Engineer: The surface this nanobody covers is mostly helical, with a short stretch of loop alongside. It belongs to a CZB domain-containing protein from a Polyangiaceae bacterium.

The target sequence is: MKVDDAIAAHSKWKQRLKAYVDGSSKEKLSCDVVGKDDQCDLGRWLHSNDAKKLGAKAAELIPAHAEFHRCAADIVRCADHGKKAEAESKLAMGKDFSVVSAKVVTMLSALRAIMP

The starting nanobody is: QVQLQESGGGLVQAGGSLRLSCAKSGRNYITFEMGWFRQAPGKEREFVAAIDWFDDFTNYADSVKGRFTILRDKGMNTAYLQMNSLEPEDTAVYYCAAELIFTKKYKVKMFWGQGTQVTVSS

Folding the sequences together gives this model.
Amino acid sequence: MKVDDAIAAHSKWKQRLKAYVDGSSKEKLSCDVVGKDDQCDLGRWLHSNDAKKLGAKAAELIPAHAEFHRCAADIVRCADHGKKAEAESKLAMGKDFSVVSAKVVTMLSALRAIMP
Amino acid sequence: QVQLQESGGGLVQAGGSLRLSCAKSGRNYITFEMGWFRQAPGKEREFVAAIDWFDDFTNYADSVKGRFTILRDKGMNTAYLQMNSLEPEDTAVYYCAAELIFTKKYKVKMFWGQGTQVTVSS
Repeated sequence: MKVDDAIAAHSKWKQRLKAYVDGSSKEKLSCDVVGKDDQCDLGRWLHSNDAKKLGAKAAELIPAHAEFHRCAADIVRCADHGKKAEAESKLAMGKDFSVVSAKVVTMLSALRAIMP
Repeated sequence: QVQLQESGGGLVQAGGSLRLSCAKSGRNYITFEMGWFRQAPGKEREFVAAIDWFDDFTNYADSVKGRFTILRDKGMNTAYLQMNSLEPEDTAVYYCAAELIFTKKYKVKMFWGQGTQVTVSS
């Protein structure tokens, strides 16, 4: 797993969700699939032996990454139930998704510094 | 302690332009996102624009799209809001906001400026 690819993928989620909420996206997202933190490359890697060898910095990312997917799924659920204004509010600065996105990207950046 | 210093407000005629600045000072926090909110008399504070510090992604309220541009200067820890084609409805107190993360505990916190008045006369 390349950390820069994980940063890029998770940084792009804000853009993907905004396009999905405003109806400009051609993606078909499922909140059940989006909410699963073990179905992406980062999620699979976080539970690997390679990640375990990196110790606390990899381990602390696990709950933040899980919350990231939970918040993203909630936004998809709101959009799919016609609650566009609620979904837009949940994407706003300082709200749960923005907060956990900042944590995940920052933790990934710190993890890059200790990876070979 | 973190402080956000706003400047650039004032009185302008309709159709005019203003540029707001917001400089972040303080240590131990990394900037993740900066932006502006505004509050007109008798109304709730509303989102105007924001820029992601990491990847430059910008977001605008529908009411300002095409007229306002948010920019950043990472070296000066400063965000700018270029406001063009101003209308009387843009009259409000504009508040700088920053989403910052404390690196030692990954604690995210919102910080707010003092506000700067923008008045657009017809």

Analyst: The binder's CDR2 lies against target K14, Q15 and K18, while CDR1 and CDR3 meet the target loop at M93 and G94 and the helix that follows. Every structure and every shift in binding here is a computational prediction, with no measurement to confirm it. Each variant is compared with the incumbent, the best design so far.

Engineer: What does Y106D+V108Y do? In CDR3, Y106 rests on target E60, T106 and M107, and V108 on target V99 and K103.

Analyst: It brings a large predicted loss, so the start remains the incumbent. No reliable bound arrangement emerges. Aspartate may be repelled by target E60, and tyrosine may crowd the valine's site.

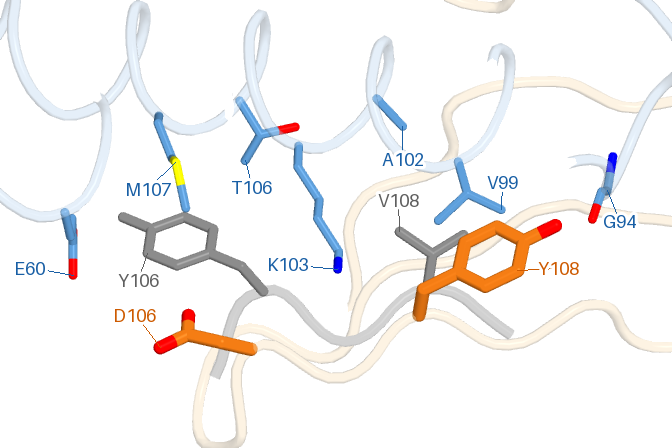
Y106D+V108Y is overlaid on the earlier pose near target E60, V99 and M107, with old side chains gray, new ones orange and target residues blue. Only one of the repeated predictions is pictured each time, with dashes for its possible hydrogen bonds; the text counts only contacts that most of the models share.

Engineer: And Y106R+V108I, at those same contacts?

Analyst: Computed binding goes down sharply, and the binder's placement is uncertain. Arginine could complement target E60 and isoleucine is only a little larger than valine, so plausible chemistry appears insufficient without the shape to match.

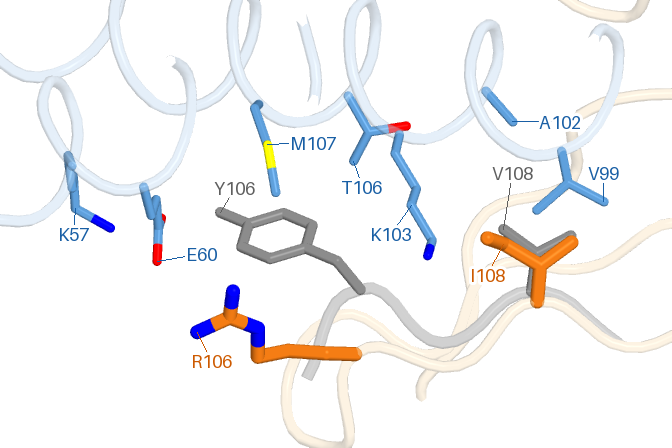
Y106R+V108I is overlaid on the earlier pose near target K57, E60 and V99.

Engineer: What about F57Y+I101W? F57 in CDR2 lies along target K14, Q15 and K18, and I101 in CDR3 touches target K103 and T106.

Analyst: The pair is strongly disfavored by the calculation, with no dependable contacts to read. Tryptophan may be too bulky against the helix, though its effect is not separated from the tyrosine's.

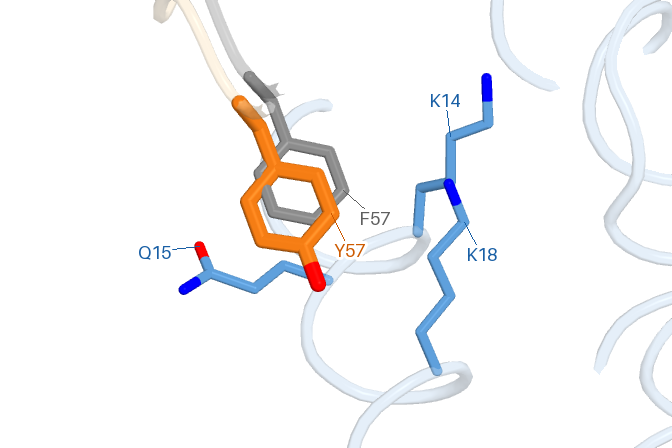
F57Y is shown beside target K14, Q15 and K18.

Engineer: I101L+Y106M changes two CDR3 residues that both lean on target T106. How does it fare?

Analyst: It is predicted to be very harmful, and the geometry is unresolved. Both replacements are hydrophobic, which suggests that shape matters, whether isoleucine's branch near the backbone or tyrosine's flat ring.

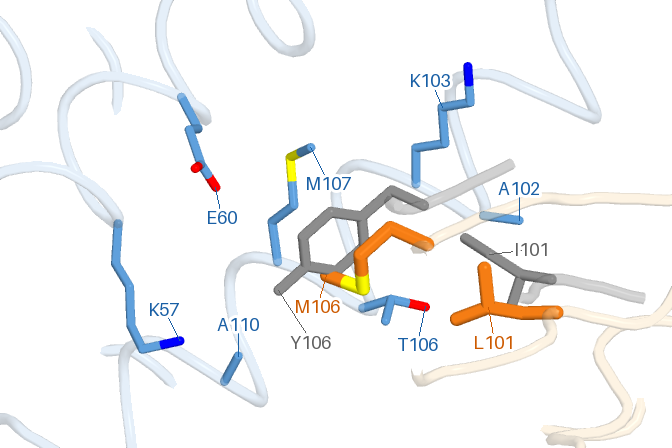
I101L+Y106M appears with target E60, K103, T106 and M107.

Engineer: Consider G35E+F54L+E99Y. G35 in CDR1 grazes target M93, and F54 in CDR2 meets target V105. E99 in CDR3 hydrogen-bonds to target S98 and the G94 backbone.

Analyst: That is a predicted loss. E35 and Y99 both press on target M93, Y99 also meets target G94, and L54 keeps target V105. The hydrogen bonds from position 99 disappear, while binder F32 leaves target S101 and V105 and framework F37 leaves target M93. Crowding around the methionine may shift the binder.

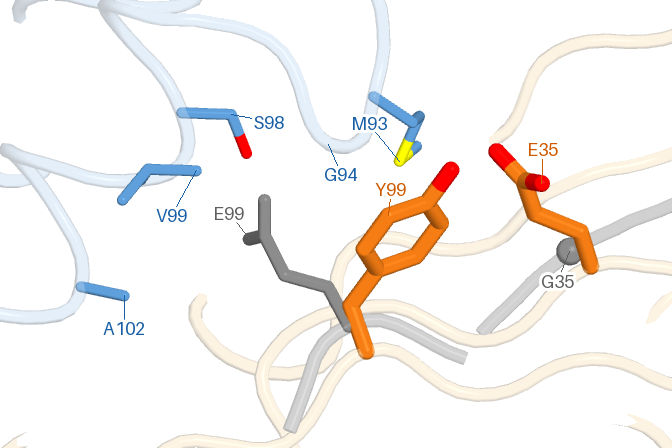
E99Y and G35E are drawn with target M93, G94 and S98.

Engineer: What happens with I101H+V108Y, where both original residues touch target K103?

Analyst: It is predicted to destabilize the complex greatly. Without a trustworthy structure I can only infer that rings fit poorly where compact aliphatic side chains face the helix.

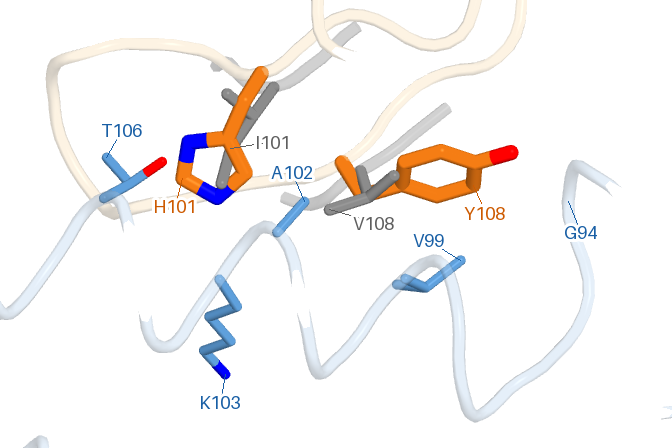
I101H+V108Y is shown near target V99, K103 and T106.

Engineer: How about F32W+D55E+V108L? F32 in CDR1 covers target S101, A102 and V105, D55 in CDR2 brushes target S11 and Q15, and V108 meets target V99 and K103.

Analyst: Computed binding goes down. W32 gives up target S101, E55 finds no lasting partner, and L108 adds target A102. Binder I101 also loses target K103, and binder Y106 loses target E60, so the larger side chains may displace CDR3.

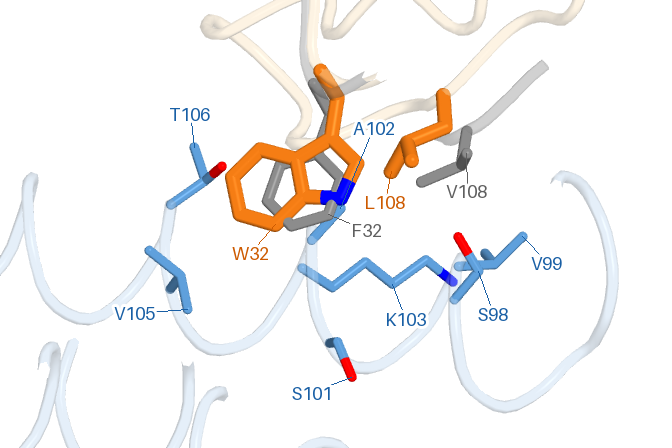
F32W and V108L appear with target V99, S101, A102 and V105.

Engineer: And F54V+K105T+M110D? F54 sits on target V105. In CDR3, K105 has no persistent contact and M110 lies against target M93 and G94.

Analyst: The predicted loss is large, and no binding mode is clear. Putting a carboxylate against the target's methionine is a plausible cost, but that substitution is not isolated.

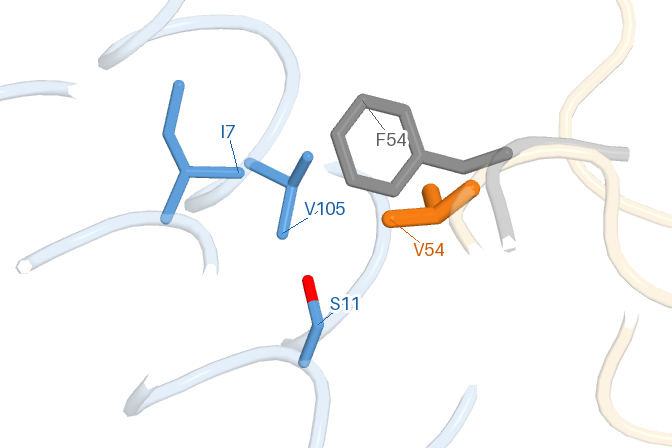
F54V is shown with target I7, S11 and V105.

Engineer: F57L+I101T+V108W alters the ring beside target K14, Q15 and K18, plus both aliphatic contacts with target K103. What follows?

Analyst: The calculation strongly disfavors it and cannot place the binder reliably. Tryptophan may be oversized at 108, and the other substitutions remove nonpolar surface.

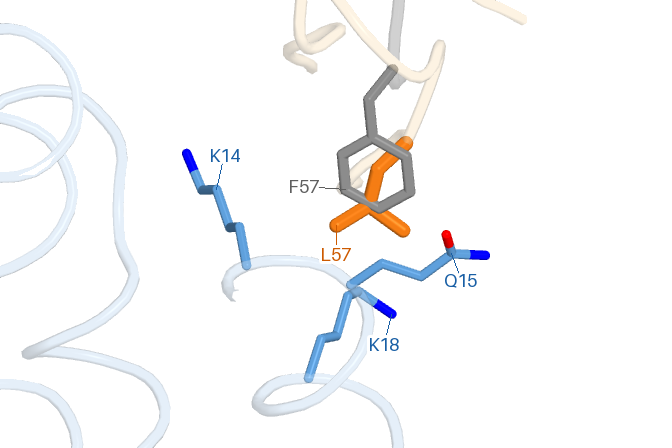
F57L is drawn beside target K14, Q15 and K18.

Engineer: What of E33Y+I101T? E33 in CDR1 forms a salt bridge with target K14, hydrogen-bonds to target S98 and touches target M93. I101 meets target K103 and T106.

Analyst: This is predicted to be very harmful. Y33 lies against target K14 and M93 without the salt bridge or hydrogen bond, and T101 retains only target T106. Losing the charge pair probably matters, as may the added polarity at 101.

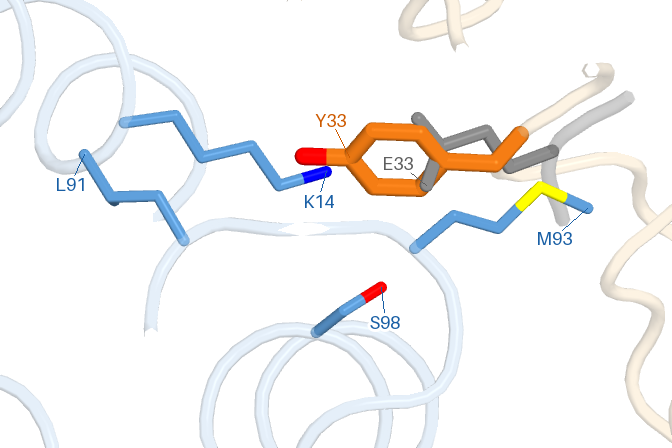
E33Y appears with target K14, M93 and S98.

Engineer: What about I30S+I101V? I30 in CDR1 has no lasting contact, and I101 again starts on target K103 and T106.

Analyst: Computed binding goes up, and both substitutions enter the new incumbent. S30 grazes target T106, while V101 keeps that residue and trades target K103 for A102. Binder V108 also reaches target A102, though F37 loses target M93. Valine has threonine's shape without its hydroxyl, so a small nonpolar branch may seat CDR3 more snugly. The serine could contribute too.

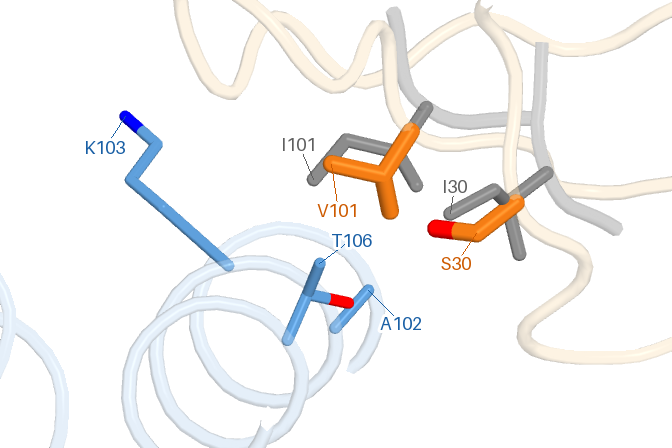
I30S+I101V is shown with target A102, K103 and T106.

Engineer: On that background, how does F54V+F57Y do? The phenylalanines contact target V105 and target K14, Q15 and K18, respectively.

Analyst: It is favored by the calculation and becomes the incumbent. Y57 keeps the same partners, V54 only skims target I7, S11 and V105, and binder E99 gains a hydrogen bond to the target V99 backbone. Tyrosine may suit its polar surroundings, but the contacts explain little. Both substitutions appear in earlier predicted losses, which points suspicion at their companions there.

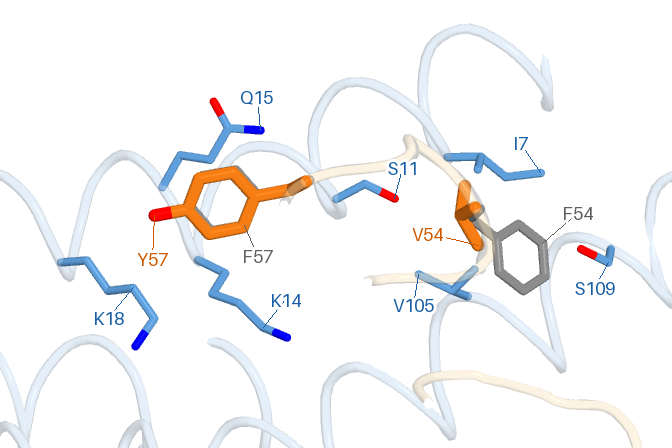
F54V+F57Y is drawn with target S11, K14, Q15, K18 and V105.

Engineer: And D55S+V108W? D55 brushes target S11, and V108 now nestles against target V99, A102 and K103.

Analyst: Computed binding falls steeply. S55 still brushes target S11, but W108 lies on target G94 and V99, away from A102 and K103. Binder D52 also loses its salt bridge to target K14. The indole seems too large for the valine's place.

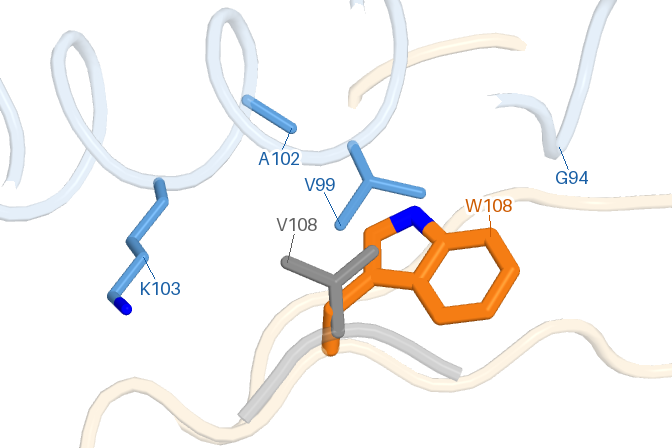
V108W appears beside target G94, V99, A102 and K103.

Engineer: Take E99W+V101T+M110F. E99 hydrogen-bonds to target S98 and V99, V101 touches target A102 and T106, and M110 covers target M93 and G94.

Analyst: It is predicted to destabilize the complex severely, leaving no credible bound structure. The new rings may crowd the target loop, while threonine makes a nonpolar contact more polar.

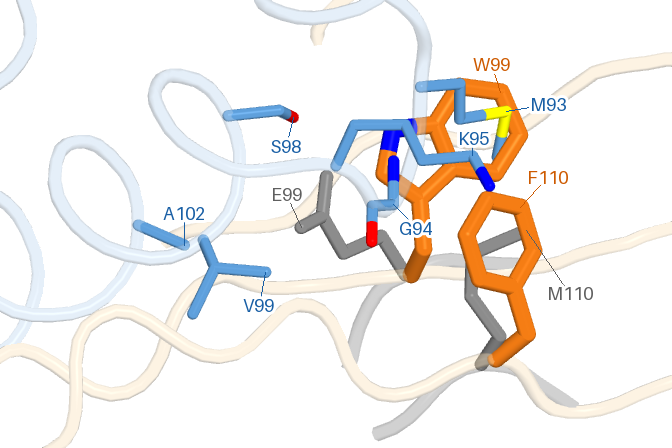
E99W and M110F are overlaid on the earlier pose near target M93, G94 and S98.

Engineer: What does E33L+Y57D give? E33 pairs with target K14 and touches target M93, while Y57 spans target K14, Q15 and K18.

Analyst: A large predicted loss. D57 gains a salt bridge to target K18 and a hydrogen bond to target Q15, but L33 keeps only target M93. As with E33Y, the glutamate's bridge to target K14 is gone. The new polar contacts apparently cannot repay that, the missing ring, or both.

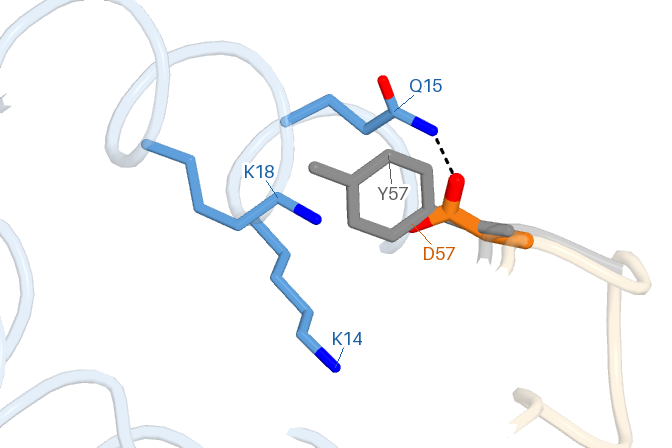
Y57D is shown with target K14, Q15 and K18.

Engineer: How about F32L+A97S+Y106R? F32 covers target S101, A102 and V105, A97 in CDR3 touches target M93, and Y106 rests on target T106, M107 and A110.

Analyst: The combination is heavily disfavored by the calculation, and its contacts are too uncertain to describe. Removing both rings and adding a hydroxyl beside the methionine probably erodes nonpolar packing.

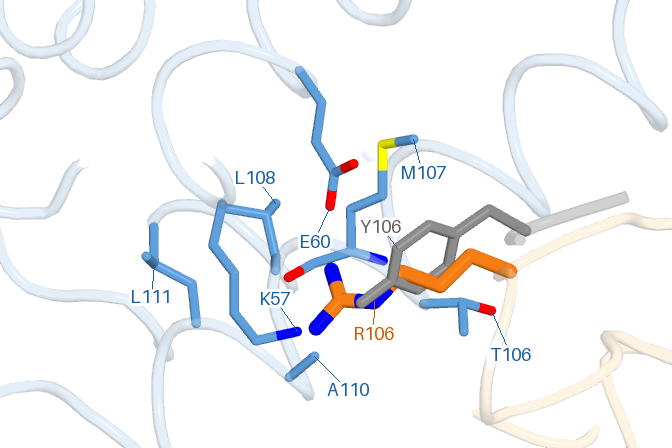
Y106R is overlaid on the earlier pose near target K57, E60, M107 and A110.

Engineer: And D52N+D55N+E99L? D52 in CDR2 forms a salt bridge with target K14, D55 grazes target S11, and E99 hydrogen-bonds to target S98 and the V99 backbone.

Analyst: This is predicted to be helpful, and all three pass into the incumbent. N52 has no stable contact, N55 hydrogen-bonds to the target S11 backbone, and L99 rests on target S98 and V99. Binder F37 regains target M93 and V54 settles on target V105, although Y57 leaves target K14 and K18. Shedding carboxylates may lower the cost of stripping water from the interface, but no single substitution can take the credit.

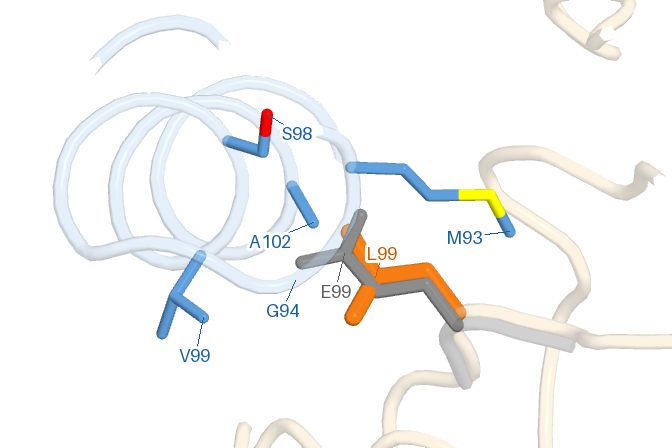
E99L is drawn with target M93, S98 and V99.

Engineer: What happens with G35D+Y106R? G35 lightly touches target M93, and Y106 now spreads over target E60, K103, T106, M107 and A110.

Analyst: Computed binding drops a long way. R106 forms a salt bridge with target E60, but sits near the like charge of target K57 and loses target K103 and A110. D35 presses on target M93, which binder F37 no longer reaches. Either new charge could be costly in a site suited to nonpolar packing.

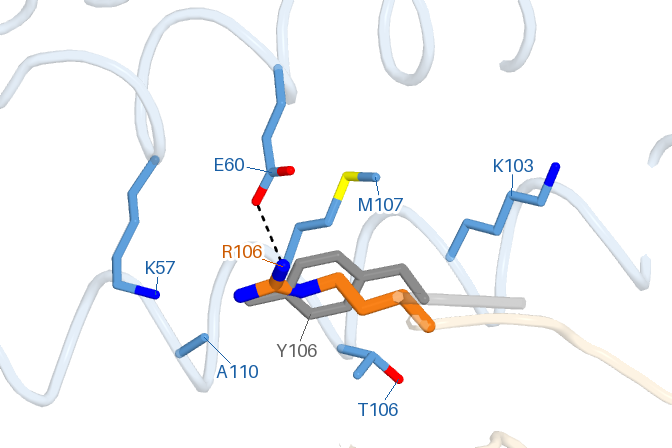
Y106R appears with target K57, E60, T106 and M107.

Engineer: And F32L+L99P? F32 lies on target S101, A102 and V105, and L99 on target S98 and V99.

Analyst: It is predicted to be harmful, so the incumbent stands. L32 loses target S101, and P99 contacts target M93 instead of the helix. Both changes seem to thin the packing along that helix, and proline may also constrain CDR3.

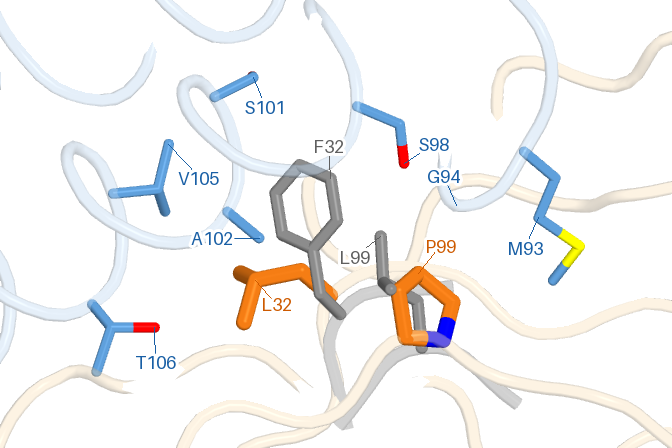
F32L+L99P is shown with target M93, S98, S101 and V105.

Engineer: Which design comes out best overall?

Analyst: The one carrying I30S+D52N+F54V+D55N+F57Y+E99L+I101V, a large predicted gain over the start with a confidently modelled interface.

Its sequence is: QVQLQESGGGLVQAGGSLRLSCAKSGRNYSTFEMGWFRQAPGKEREFVAAINWVNDYTNYADSVKGRFTILRDKGMNTAYLQMNSLEPEDTAVYYCAALLVFTKKYKVKMFWGQGTQVTVSS

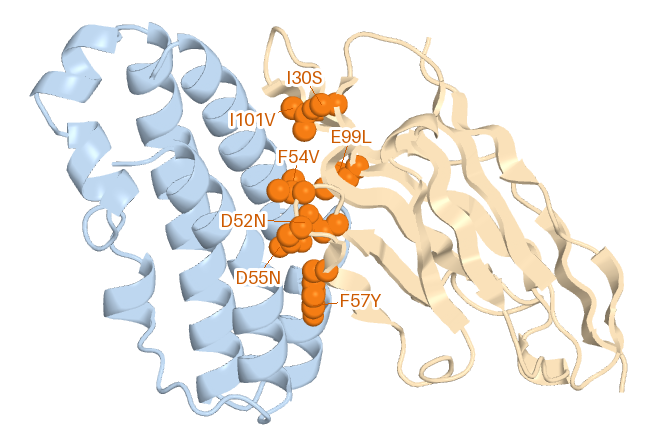
The whole final complex shows the target in pale blue and the binder in pale orange, with side chains that differ from the start as orange spheres.

Engineer: What does this target want from a binder?

Analyst: The predictions favor closely fitted nonpolar packing along the target helix from S98 to A110. The binder supplies it with aliphatic L99, V101 and V108, flanked by the rings of F32 and Y106. Target M93 is best served by the uncharged surroundings of binder F37, A97 and M110, with glycine left at 35. Toward the target's more polar helix, the favored arrangement keeps binder E33 paired with target K14, N55 bonded to the target S11 backbone, Y57 on target Q15 and N59 on target K18. A small valine suffices at binder position 54.

The predictions disfavor variants that enlarge binder position 108, put bulky or polar residues at 101, place aromatics or proline at 99, replace F32, E33 or Y106, or add acids beside target M93. A new salt bridge does not guarantee a predicted gain. Because the substitutions all come in groups, these preferences for single positions remain inferences.